Editing a minibinder against a pyrophosphokinase

The target is 2-amino-4-hydroxy-6-hydroxymethyldihydropteridine pyrophosphokinase from a Lentisphaerota bacterium.

Target sequence: MNEAGLSLGSNLGDRVEHLTAARRALAALSATRVVASSRIYETEPVGVSEEWREVTFYNAVVVVESGLSATDFSDAIHTIEDLLGRVRGAERNAPRAIDIDIIYFGSVVSEVESLYLPHPEWAGRRFVCAPLAELRPDLILPGQTESVAEVCKKLPLRPAVAIAATQW

Starting minibinder: QSDSADEEEEEYLDRIIMLIEILIIIRFLLKKTDPDDEDLREELEEEYEEYKEELEKLMEEFEKFRKERKKKQ

This is the structural model for those sequences.
Amino acid sequence: MNEAGLSLGSNLGDRVEHLTAARRALAALSATRVVASSRIYETEPVGVSEEWREVTFYNAVVVVESGLSATDFSDAIHTIEDLLGRVRGAERNAPRAIDIDIIYFGSVVSEVESLYLPHPEWAGRRFVCAPLAELRPDLILPGQTESVAEVCKKLPLRPAVAIAATQW
Amino acid sequence: QSDSADEEEEEYLDRIIMLIEILIIIRFLLKKTDPDDEDLREELEEEYEEYKEELEKLMEEFEKFRKERKKKQ
Repeated sequence: MNEAGLSLGSNLGDRVEHLTAARRALAALSATRVVASSRIYETEPVGVSEEWREVTFYNAVVVVESGLSATDFSDAIHTIEDLLGRVRGAERNAPRAIDIDIIYFGSVVSEVESLYLPHPEWAGRRFVCAPLAELRPDLILPGQTESVAEVCKKLPLRPAVAIAATQW
Repeated sequence: QSDSADEEEEEYLDRIIMLIEILIIIRFLLKKTDPDDEDLREELEEEYEEYKEELEKLMEEFEKFRKERKKKQ
């Protein structure tokens, strides 16, 4: 069993519904269970034009335990993302877009394009670090000497990330 | 008090998730199938497309259901 952290994001339509459907799909994966979910966060527009408000993301982190291999887990995640996003993202009345990124899978380190672990950009993204720090503040991922909480504290304060929903 | 709309929403989600799980299983089977077993691979690919079409229809129905429910709230 390996613990994995997943970053979920949605910027279209009923964003909470998209995150909820993705989390339920994760919970249904073979040999996999959801251990924890963060609150839902939104990036606040800071000093930006009003036109950007409609493109904000809702983000959350879900932590799972999985008995799948790293490659099988990644394939399953991408399949969930494609199925939920492809049906919802193409047309006006289609289902809404969802992004699912693997932040880490156990202590696996991989730099292959199809399986880059830990995620190469996680440490620079407050919308990933803040919800992850909520759930795993003391975690130290490969490539870091500091905990997730410490990494998050050092990030620029802007754009701000604020709680959008506490229960989902 | 729970109402029938809440139960219907859960039924939609349960069905959607079940179809997604089935599609993931078919993808795992395709990865394990001998690349030269064309008959089995074709059968699995046909099943995948059938389930995927069912999922797409169900997700459209669910979206319509959610929109109508929000209008009533």

All structures and binding changes described here are computational predictions, not laboratory observations.

What do E10P/Y48H do to the starting design, our first template for editing?

Result: Predicted binding is greatly reduced. Binder E10 gives up its salt bridge to target R24, and binder L13 stops packing against that arginine. Binder position 48 loses its faint contact with target T79 and L83. Proline may also distort the binder's first helix, though the effects of the two edits cannot be separated.

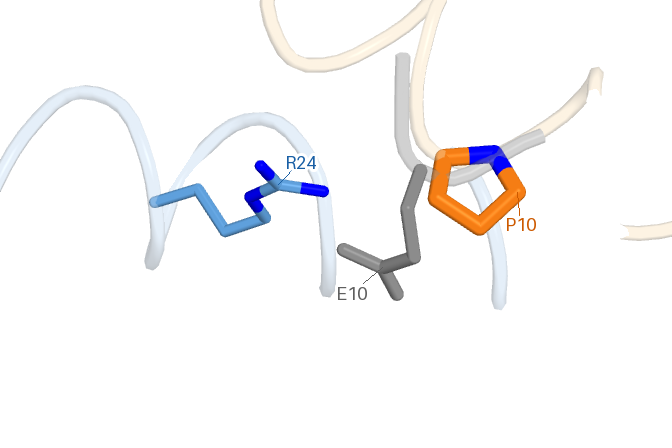
E10P beside target R24, with the old side chain in gray, the new one in orange and the target in blue. Here and below, any dashes link polar atoms that lie close in one sampled model; only those that persist from model to model count as bonds in the text.

How does the template respond to L23R/K67P?

Result: It ranks far lower. Binder L23 rests against target L83, a hydrophobic side chain that the charged arginine only grazes. Binder position 67 has no lasting target contact either way, so any harm from its proline probably comes through disturbing the second helix.

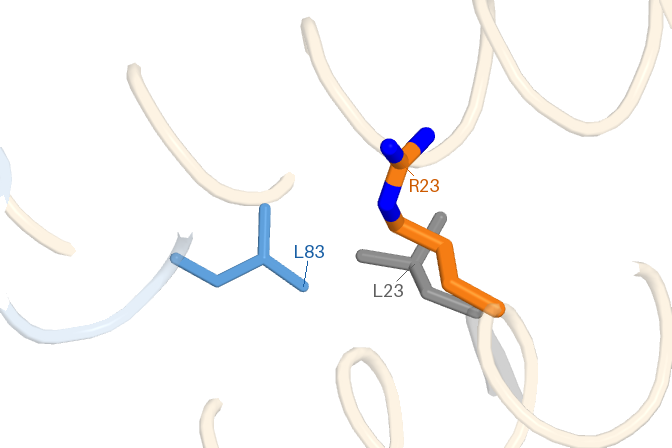
L23R next to target L83.

What happens with two new leucines, I20L/Y48L?

Result: The pair is predicted to be strongly deleterious. Binder I20 originally nestles against target L83 and L84, while binder Y48 skims target T79 and L83. The edited binder cannot be placed reliably, so its contacts are unknown. Side-chain shape may matter here as well as hydrophobicity.

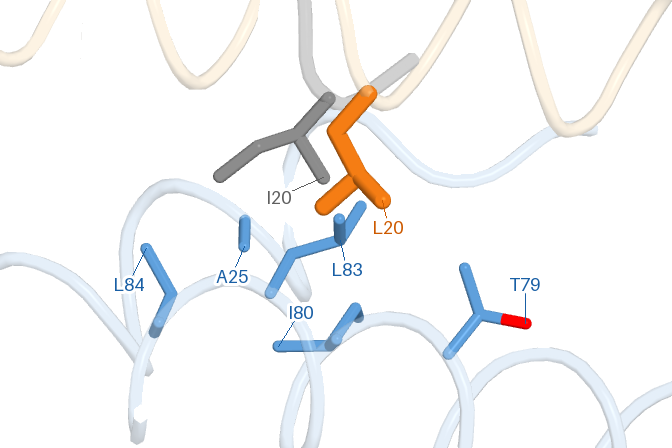
I20L among target A25, T79, I80, L83 and L84.

How do the aromatic edits E10F/L23W fare?

Result: The design ranks far lower, again with no dependable bound arrangement. Phenylalanine cannot reproduce binder E10's salt bridge to target R24, and tryptophan may be too bulky for leucine's place against target L83.

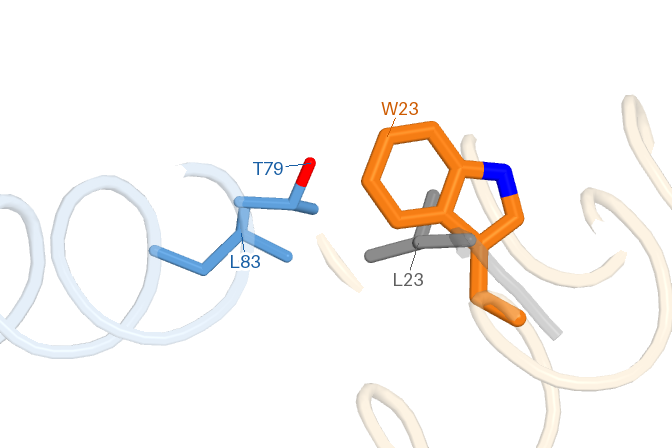
L23W near target T79 and L83.

What is the effect of Y48I/K70H, both in the second helix?

Result: Predicted binding is sharply reduced. Binder K70's salt bridge to target D14, a loop residue, disappears, as does binder Y48's light contact with target T79 and L83. Histidine is shorter than lysine and mostly uncharged, which plausibly makes it a poorer partner for the aspartate.

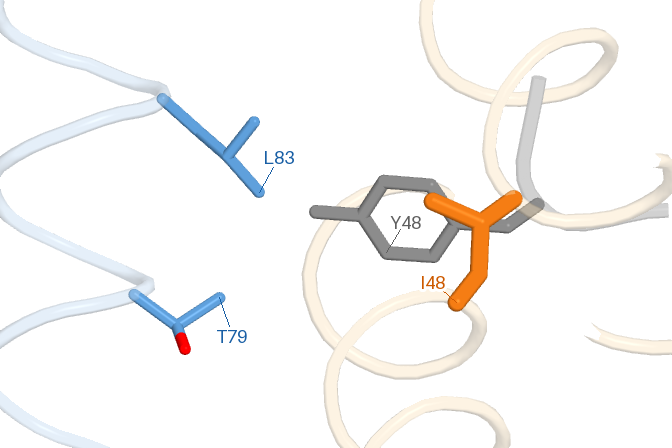
Y48I with target T79 and L83.

Where does I24V/M59Q leave the design?

Result: It ranks higher and becomes the template. At binder position 24, the smaller valine keeps contact with target T79 but trades target I80 for A76. At position 59, methionine's packing against target L84 gives way to a hydrogen bond from glutamine to the backbone of target L83. The gain could reflect an easier fit against the target helix, the new polar contact, or both.

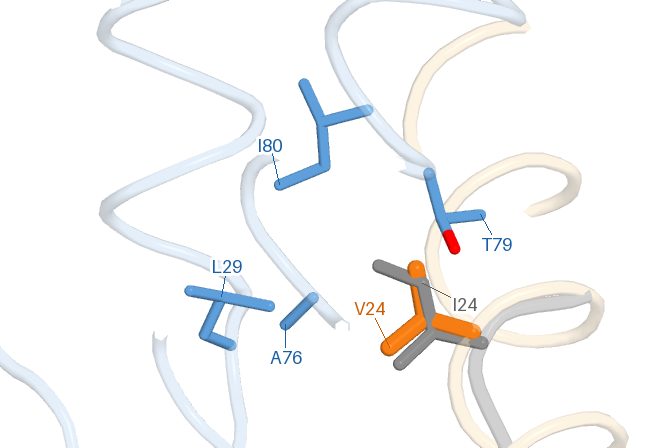
I24V among target L29, A76, T79 and I80.

What does R27L/F28H do to this new template?

Result: This pair is predicted to be strongly deleterious. Binder L27 sits against target T79, which arginine only brushes in this template. However, binder F28's packing against target L68 and D72 dwindles to a marginal contact between histidine and D72. That loss may contribute, but the contacts alone do not establish the cause.

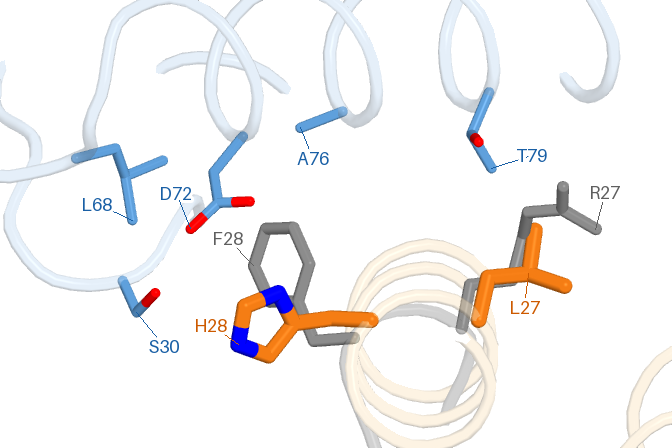
R27L/F28H near target S30, L68, D72, A76 and T79.

How does L23M/E60R compare with the template?

Result: Predicted binding is essentially unchanged, and the template stays. Methionine, flexible and hydrophobic, takes over leucine's contact with target L83. Reversing the charge at binder position 60 removes a salt bridge to target R88, suggesting that this bridge is dispensable, unless the edits offset each other.

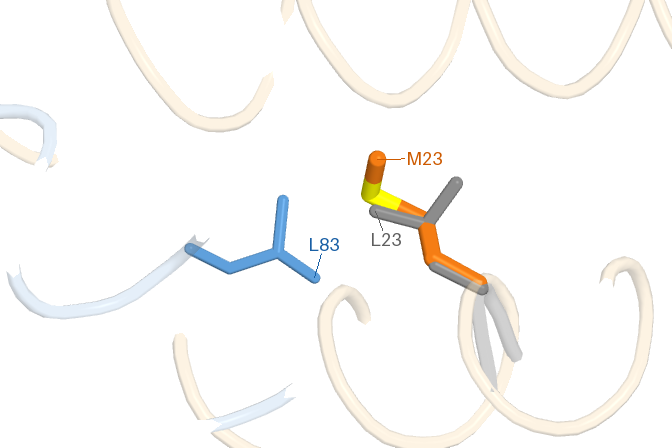
L23M beside target L83.

What about replacing neighboring lysines with K31H/K32T?

Result: The design ranks lower. Binder K31 forms salt bridges with target D72 and D75, whereas histidine hardly reaches D75. Neither lysine nor threonine at binder position 32 holds a target contact, so losing the positive charge facing this acidic patch is the likelier explanation.

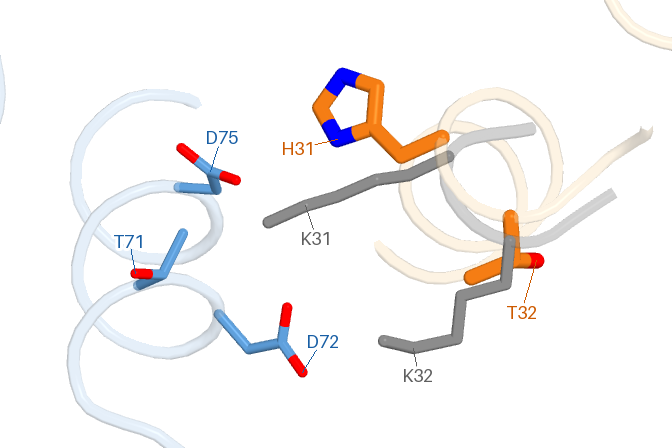
K31H/K32T near target T71, D72 and D75.

What comes of the small polar side chains in R27S/F28T?

Result: They are predicted to be roughly neutral and are not carried forward. Binder S27 hydrogen bonds to target T79, while binder T28 loses phenylalanine's contacts with target L68 and D72. Binder K31 also shifts, dropping its salt bridge to target D72 and leaning on D75. The new hydrogen bond may compensate. Evidently the phenyl ring can go, so its loss alone seems insufficient to explain R27L/F28H.

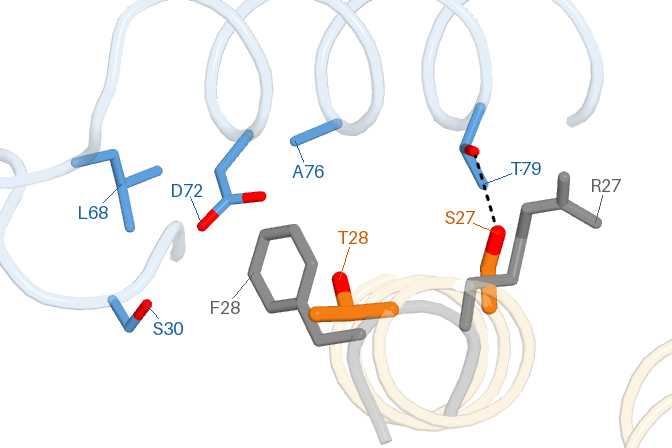
R27S/F28T with target S30, L68, D72, A76 and T79.

How does the template take E10I/I17L?

Result: Predicted binding is greatly reduced. Binder L17 packs against target R24 and A25 just as isoleucine does, but binder I10 cannot form glutamate's salt bridge to R24, and binder D14 loses its own bridge to that arginine. Every trial replacing binder E10 ranks far lower, which points to this charge pairing, although each includes a second edit.

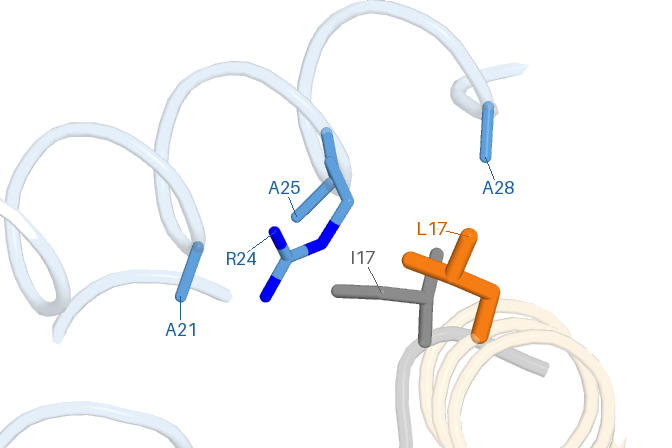
I17L among target A21, R24, A25 and A28.

What follows from I20A/K52Y?

Result: The design ranks far lower, and its position on the target becomes uncertain. Tyrosine removes the positive charge of binder K52 near target R86, in principle easing a repulsion. Alanine, however, strips away most of the side chain that meets target L83 and L84. As with I20L/Y48L, losing binder I20 is a plausible but unproven cause.

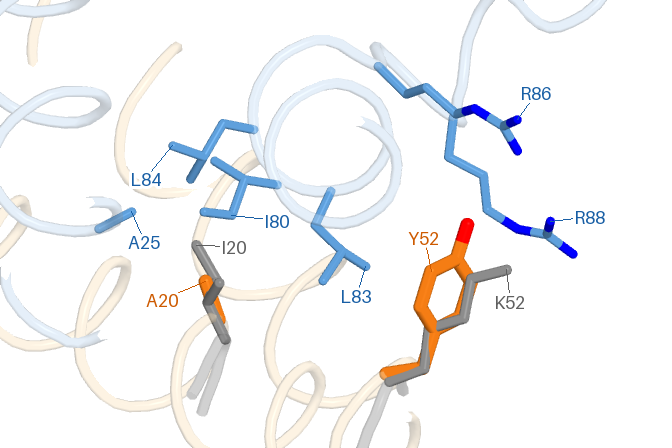
I20A/K52Y near target A25, I80, L83, L84, R86 and R88.

What do E21Y/E56P, one in each helix, bring?

Result: Together they are predicted to be strongly deleterious. Binder E21 only skims target A28, while tyrosine lies against target A28 and L29 and hydrogen bonds to S30. Meanwhile, proline removes binder E56's salt bridge to target R88. Lacking a backbone NH, it may also disrupt the second helix enough to mask any benefit from tyrosine.

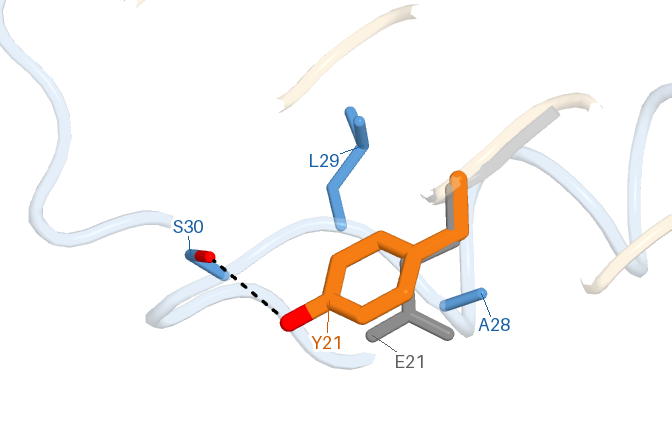
E21Y beside target A28, L29 and S30.

How does K32H/F62R perform?

Result: Predicted binding is improved, and this design becomes the template. Binder H32 hydrogen bonds to target D72, where lysine has no stable partner. Binder F62 merely rests against target E17, whereas arginine forms a salt bridge with it. Each edit offers an acidic target residue a polar partner, so either could account for the gain.

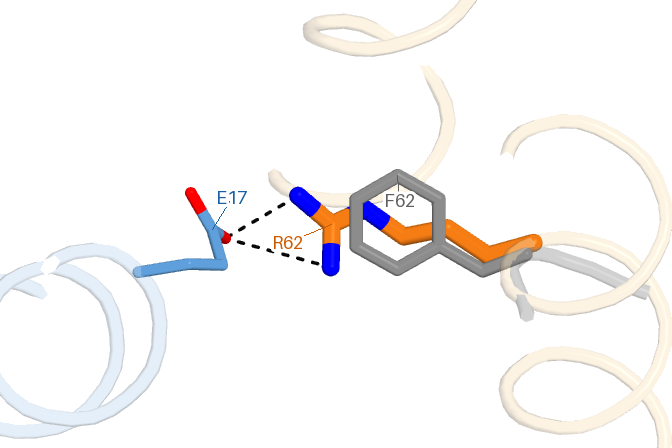
F62R next to target E17.

What happens when this template receives L13A/L23Q?

Result: It ranks lower, and the edits are dropped. Binder L13 covers target A21 and R24, but alanine scarcely reaches R24. Glutamine at binder position 23 still meets target L83, though with a more polar side chain. Farther away, binder Q59 loses its hydrogen bond to the target L83 backbone and binder R66 its salt bridge to target D14, hinting that the whole binder shifts.

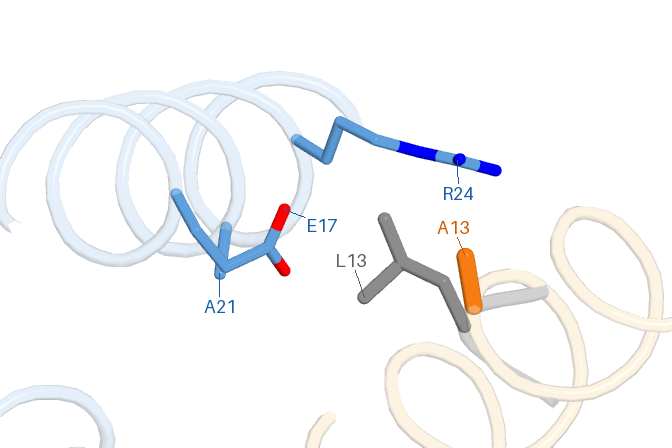
L13A near target E17, A21 and R24.

The best design overall carries I24V/K32H/M59Q/F62R. It ranks higher than the start, and its interface is predicted with confidence.

Final minibinder: QSDSADEEEEEYLDRIIMLIEILVIIRFLLKHTDPDDEDLREELEEEYEEYKEELEKLQEEREKFRKERKKKQ

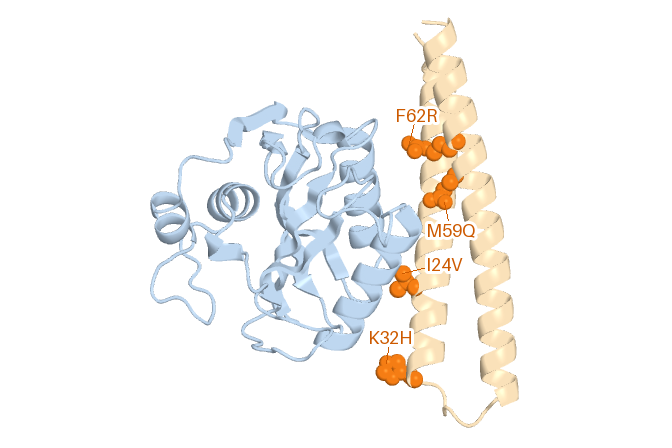
The final complex, with the target in pale blue, the binder in pale orange and the side chains of I24V/K32H/M59Q/F62R as orange spheres.

Against this target, the predictions favor a hydrophobic center bordered by matched charges. Binder I20, L23 and L55 gather around target L83, with I20 also reaching L84, while binder L13 and I17 cover the stretch containing target A21, R24 and A25. Isoleucine appears to suit position 20, and leucine or methionine position 23. A compact V24 against target L29, A76 and T79 is favored in combination with binder Q59, which hydrogen bonds to the target backbone.

Around that center, the favored binder presents acidic E10 and D14 to target R24. It meets target D72 and D75 with a positive K31, supported by a hydrogen bond from H32, and places its R62 and R66 opposite target E17 and D14 respectively. Because all edits come in pairs, these individual preferences remain inferences. Overall, the predictions argue against putting proline in either helix, replacing binder I20 or Y48, trimming the hydrophobic contacts at the center, or removing the charges that face target R24, D14 and the D72 and D75 patch.